# Designing a Helical Minibinder Against a DUF488 Domain

This site poses a mixed chemical problem. Its helices expose oily leucines, valines and methionines, but acids and arginines sit close beside them. A binder must bury the first group without leaving the second unpaired.

The target is a DUF488 domain-containing protein from Methanoregulaceae, and the binder is a 73-residue minibinder. Every structure and every binding outcome here is computed, and none has been tested in the laboratory.

Target sequence: MIKAKHIGDPVSADDGLRVLIEPAWPKDVGRTRAPLNMWLKDLAPSQKLFARLQDNTLNWGDFVLLYSVELEKNREYFPGLQDHNRNGGLTLLHASSDDDHNAAVALKMILEDEDRMAKDPRIV

Starting binder sequence: GVPELARQAEEAYRQLDALRKASGKHEVAQAVREFYEDFLRNVDPGGAEEQGRQQLFPLRFLTMMTEKILAAQ

In the starting model, binder helix 2 places V28 against target residues D62, L65 and L66, and A31 against V69, while E27 forms a salt bridge with R52. Binder helix 3 adds F57, R60, F61, M64, M65 and K68. From a loop, K25 pairs with D62. This is the first working design.

## 1. P58F and I69V

Both edits lie in helix 3. P58 has no steady contact with the target, and I69 only grazes target L65. One edit adds an aromatic ring; the other trims a side chain slightly.

Probably, the pair leaves the binder binding the target far less tightly, so the working design stays as it was. The model finds no reliable placement for this mutant, so new contacts cannot be read, and the two edits cannot be separated.

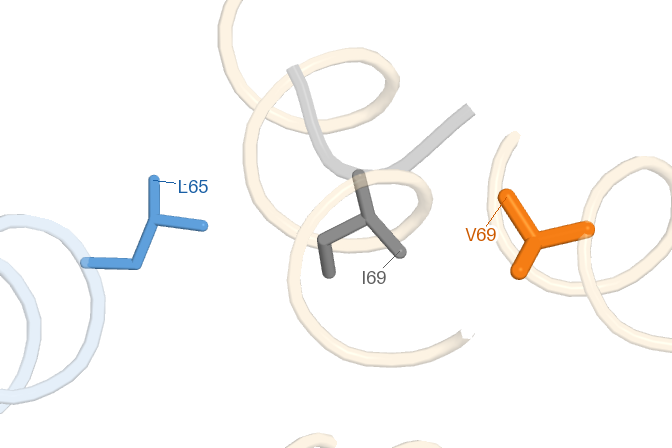
I69V near target L65, with the mutant laid onto the earlier pose; the old side chain is gray, the new one orange and the target blue. Here and below, any dashes link polar atoms that lie close in one sampled model; the text goes by what most predictions agree on, which may be fewer bonds.

## 2. A31L, M64E and K68Y

A31, in helix 2, packs on target V69. In helix 3, M64 packs on M117, while K68 packs on L65 and forms a salt bridge with D113. The edits enlarge the first, give the second a negative charge and remove the third's positive charge.

For this mutant, predicted affinity falls far below that of the working design, which is kept. No trustworthy pose emerges. One likely contributor is K68Y, since tyrosine cannot replace lysine's charge opposite D113.

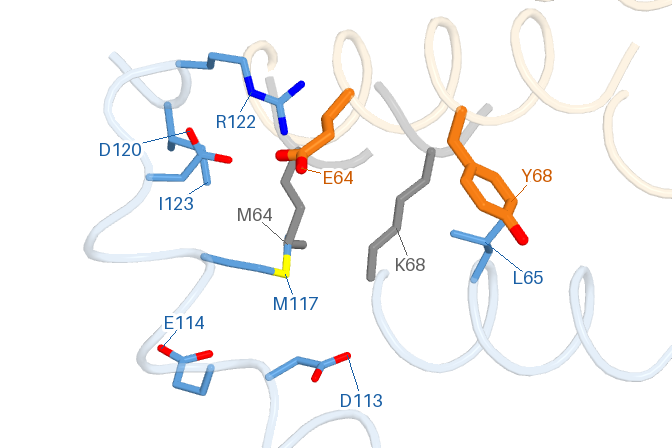
M64E and K68Y, with target residues L65, D113, E114 and M117 among those drawn.

## 3. A31R, R60Y and F61W

A31 again starts against target V69. In helix 3, R60 packs on M117 and I123, and F61 on S68, V69 and E72. The edits bring in a long charged chain and two different aromatics.

The short version for the trio: likely much worse binding, and the working design is unchanged. The modelled interface is not dependable enough to interpret. Arginine's bulk and charge may suit the space beside V69 poorly, but the trio hides each edit's share.

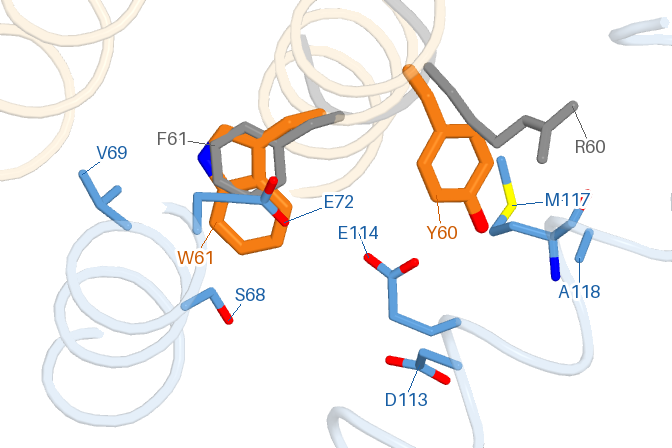
R60Y and F61W near target residues S68, V69, E72 and M117, with the mutant laid onto the earlier pose.

## 4. I69V

This mutant tests I69V alone. I69 sits in helix 3 and makes only light contact with target L65; valine is smaller but just as oily.

If I69V is applied to the binder, binding is predicted to go down, and the working design stands. The model gives no firm pose, and so slight a starting contact does not explain the loss.

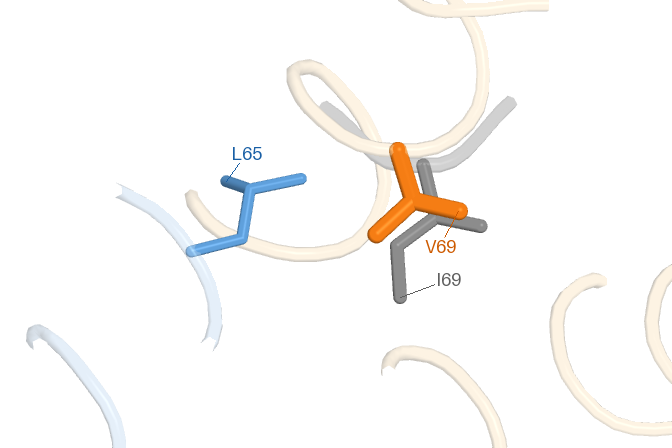
I69V beside target residue L65.

## 5. E27D and V28N

These neighbors lie in helix 2. E27 forms a salt bridge with target R52 and packs on L66; V28 packs on D62, L65 and L66. The edits shorten an acid and exchange an oily side chain for a polar one.

Probably, the pair leaves the binder binding far less tightly, and neither edit is kept. The placement is too uncertain to show new contacts. Polar asparagine is likely a poor partner for L65 and L66, though E27D may also contribute.

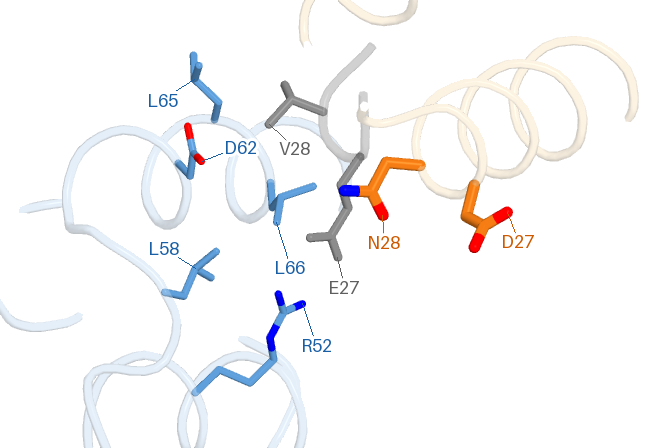
E27D and V28N near target residues R52, D62, L65 and L66, with the mutant laid onto the earlier pose.

## 6. A31L and F57K

A31 in helix 2 packs on target V69, and F57 in helix 3 packs on R75. One edit adds oily bulk; the other replaces an aromatic ring with a positive charge.

For this mutant, predicted affinity drops far below the working design's, so the latter remains. No confident arrangement is found. Lysine near R75 would place like charges together, a plausible penalty, but A31L is also present.

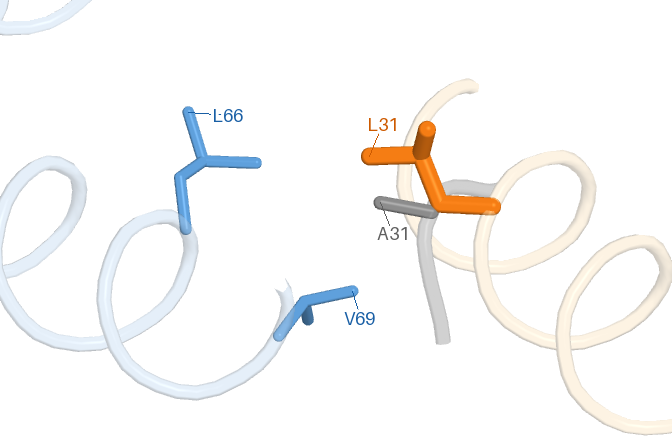
A31L near target residues L66 and V69, with the mutant laid onto the earlier pose.

## 7. V28A and K68R

V28, in helix 2, covers target residues D62, L65 and L66. K68, in helix 3, packs on L65 and pairs with D113. Alanine shrinks the first side chain; arginine preserves the second's positive charge.

The short version for the pair: likely worse binding, with the working design retained. The pose is unreliable. Alanine offers less oily surface to L65 and L66, which may matter, but the effect of K68R is not isolated.

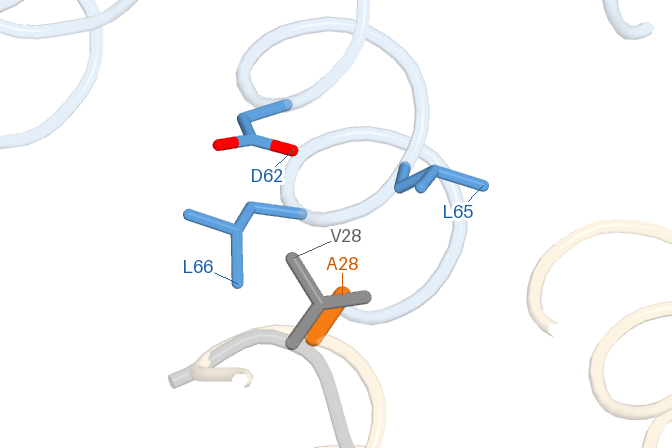
V28A near target residues D62, L65 and L66.

## 8. A31L

Here A31L stands alone. The helix 2 alanine packs on target V69, and leucine is equally apolar but larger.

If A31L is applied to the binder, binding is predicted to go down sharply, and alanine stays. The model offers no settled pose. Since polarity hardly changes, crowding is the likelier reason. This edit alone is enough to cause a large predicted loss.

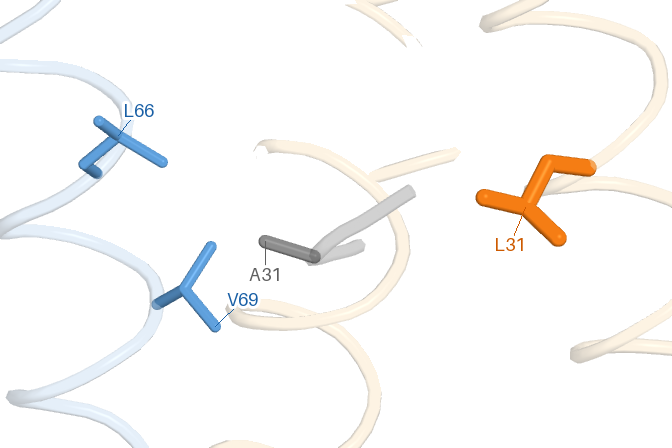
A31L near target residues L66 and V69, with the mutant laid onto the earlier pose.

## 9. G47V and P58F

G47 lies in a loop and P58 in helix 3; neither has a steady target contact. Both edits add apolar bulk.

Probably, the pair leaves the binder binding far more tightly, and both edits enter the working design. The pose shifts. F58 now packs on target residues S68, V69 and E72, while V47 still touches nothing steadily. F57 leaves R75 for E114 and M117, K25 gains L65, and R60 loses its packing on M117 and I123. F58's oily ring probably helps beside V69, but G47V cannot be excluded as a contributor.

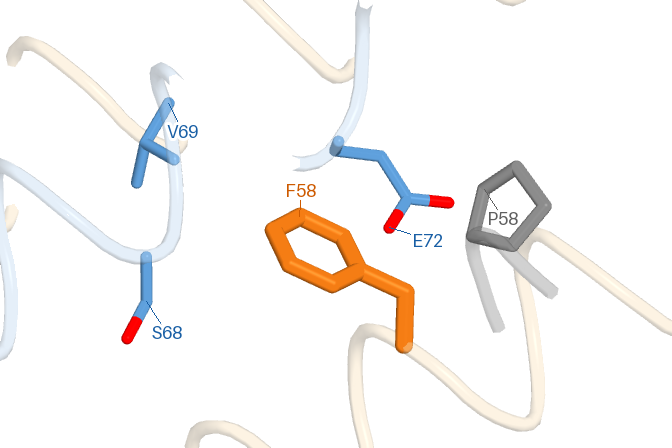
P58F near target residues S68, V69 and E72, with the old binder laid onto the new pose.

## 10. F58L and R60L

In the shifted pose, F58 packs on target residues S68, V69 and E72, while R60 only brushes M117 and I123. Both helix 3 residues become leucine.

For this mutant, predicted affinity falls far below the working design's, so F58 and R60 stay. The model no longer places the binder confidently. Leucine lacks phenylalanine's broad ring, which may weaken the cover over V69, though R60L could share the blame.

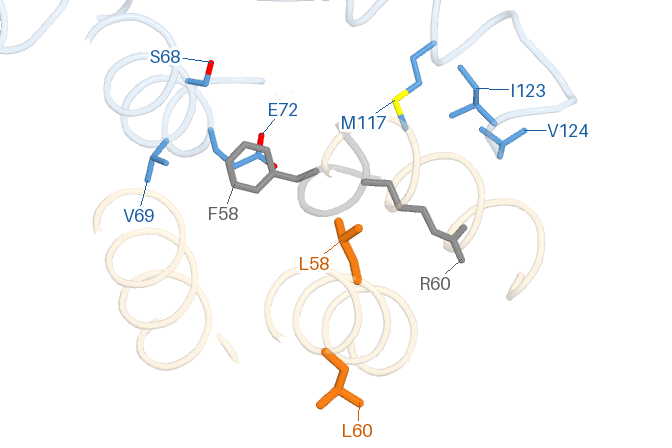
F58L and R60L near target residues S68, V69, E72 and M117, with the mutant laid onto the earlier pose.

## 11. T66I and I69R

T66 lightly touches target L65, and I69 now packs on G61, V64 and L65. Both are in helix 3. One edit adds oily surface; the other introduces a positive charge.

The short version for the pair: likely much worse binding, and neither edit is carried forward. I66 does pack on L65, and R69 forms a salt bridge with D62, but R69 loses V64. Elsewhere, M65 gives up M109 and D113. A charged chain in an oily patch may cost more than its new salt bridge returns.

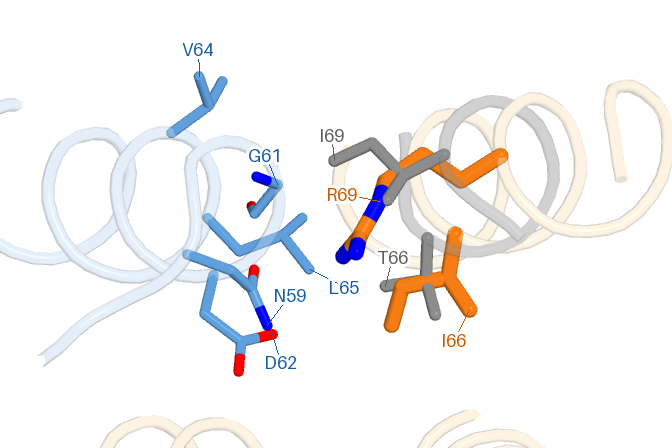
T66I and I69R near target residues G61, D62, V64 and L65.

## 12. Y13F, F35H and G52F

Y13 in helix 1 and G52 in helix 3 have no steady target contact. F35, in helix 2, packs on target residues V69 and E72, and becomes a more polar aromatic.

If the trio is applied to the binder, binding is predicted to go up, and all three edits join the working design. H35 keeps both contacts, F13 and F52 gain none, and M64 loses M117. The contacts do not explain the gain or show which edit supplies it.

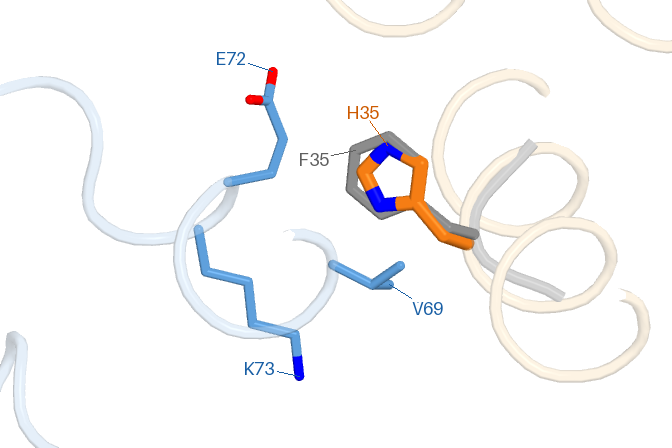
F35H near target residues V69, E72 and K73.

## 13. F57L, F61L and K68F

All three lie in helix 3. F57 packs on target residues E114, M117 and A118; F61 on I110, D113, E114 and M117. K68 pairs with D113, although R116 places a like charge nearby.

Probably, the trio leaves the binder binding far less tightly, so the working design is untouched. L57 keeps only M117, L61 keeps D113 and M117, and F68 has no steady contact. M64 regains M117. The smaller leucines probably cover less surface, while K68F also removes the salt bridge.

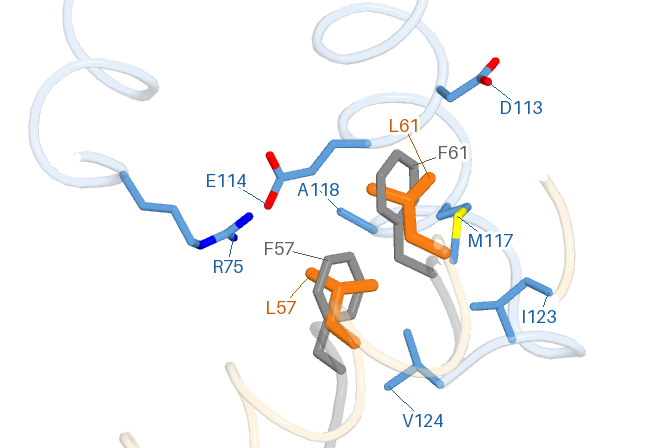
F57L and F61L near target residues D113, E114, M117 and A118.

## 14. F61G and L62V

F61 packs on target residues I110, D113, E114 and M117; its helix 3 neighbor L62 lightly touches S68 and V69. The edits remove one side chain and trim the other.

For this mutant, predicted affinity falls relative to the working design, which remains in place. G61 merely grazes M117, and V62 lightly meets L65 and S68. New contacts appear: R60's side chain hydrogen-bonds to the backbone of I123, M64 packs on M117 and M65 on V64. They probably do not make up for the missing aromatic ring.

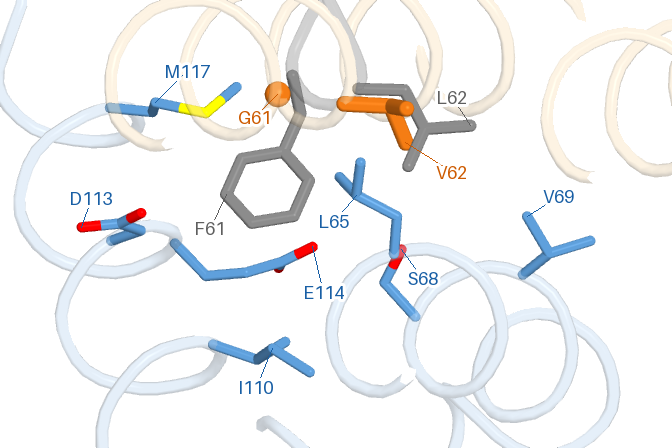
F61G and L62V near target residues S68, I110, D113 and M117.

## 15. E27D, F57S and R60T

E27 bridges to target R52 and packs on L66; F57 packs on E114, M117 and A118; R60 lightly touches M117 and V124. Each edit gives a smaller side chain.

The short version for the trio: likely much worse binding, with no edit retained. D27 keeps the R52 salt bridge but loses L66, and S57 and T60 only skim I123. R20 gains a salt bridge with D62, and M64 gains M117, but K25 loses L65, F61 loses E114 and I69 loses V64. Small, polar serine is probably a poor substitute for F57 beside M117.

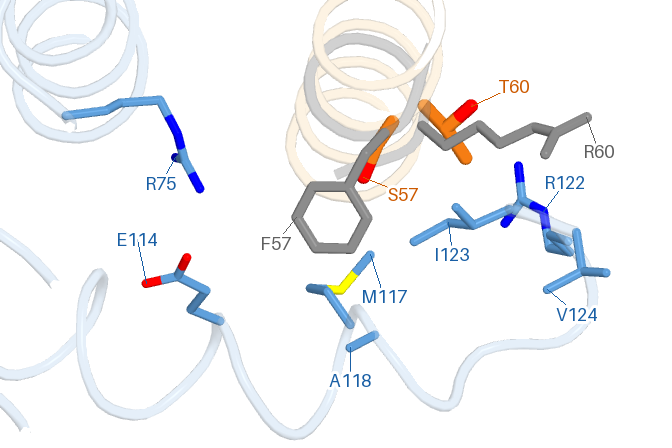
F57S and R60T near target residues E114, M117, I123 and V124.

## 16. R20L

R20, in helix 1, packs on target L65. Leucine removes its positive charge and leaves a shorter, oily side chain.

If R20L is applied to the binder, binding is predicted to go up, and the edit enters the working design. L20 touches L65 only lightly, while Q54 gains packing on R75. An uncharged side chain may suit the setting near L65 better, but the contacts only partly explain the gain.

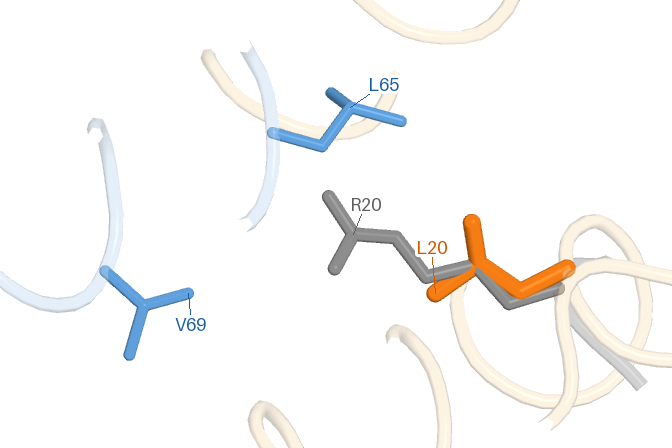
R20L near target residues L65 and V69.

## The final design

The overall best is the working design carrying G47V, P58F, Y13F, F35H, G52F and R20L. It is predicted to bind far more tightly than the starting binder.

Final binder sequence: GVPELARQAEEAFRQLDALLKASGKHEVAQAVREHYEDFLRNVDPGVAEEQFRQQLFFLRFLTMMTEKILAAQ

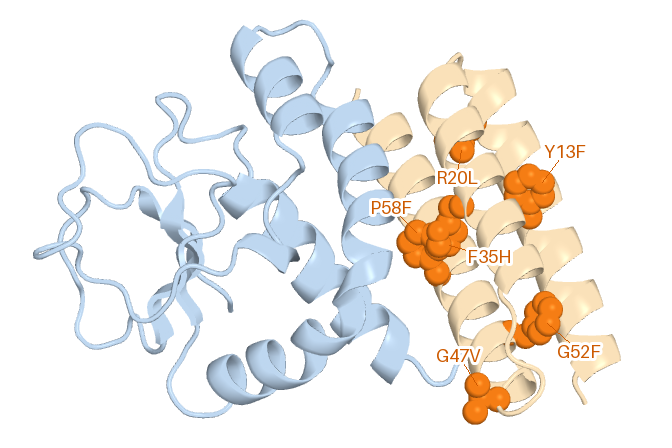
The whole final complex, with the target pale blue, the binder pale orange and the side chains that differ from the start shown as orange spheres.

## What this target wants from a binder

The predictions favor an oily core framed by matched charges. In helix 3, F57, F58 and F61 carry much of the interface, reaching V69, I110 and M117 on the target. Smaller or polar replacements at 57 and 61 accompany losses, as does F58L, and even the larger F61W sits in a losing mutant. Most of these edits came in combination, so their separate costs remain uncertain.

Position 69 favors isoleucine: valine alone is predicted to weaken binding, and arginine appears in a losing pair. Position 28 appears to want valine's oily bulk against L65 and L66, though alanine and asparagine were each tried with another edit. At 31, the small alanine is favored, with the clearest warning from leucine alone; this was tested only in the earlier pose.

For charge, K25 answers D62, E27 answers R52 and K68 answers D113. Shortening E27 or replacing K68 occurs only in losing combinations. Even K68R, which keeps the charge, offers no clear support for a swap. At 20, leucine is favored over arginine, so an added charge is not automatically useful. H35 is compatible with V69 and E72, but its own benefit is unproven.

The predictions therefore advise keeping broad aromatics over the oily patch, placing charges opposite their partners, and avoiding extra bulk at 31 or a charge at 69.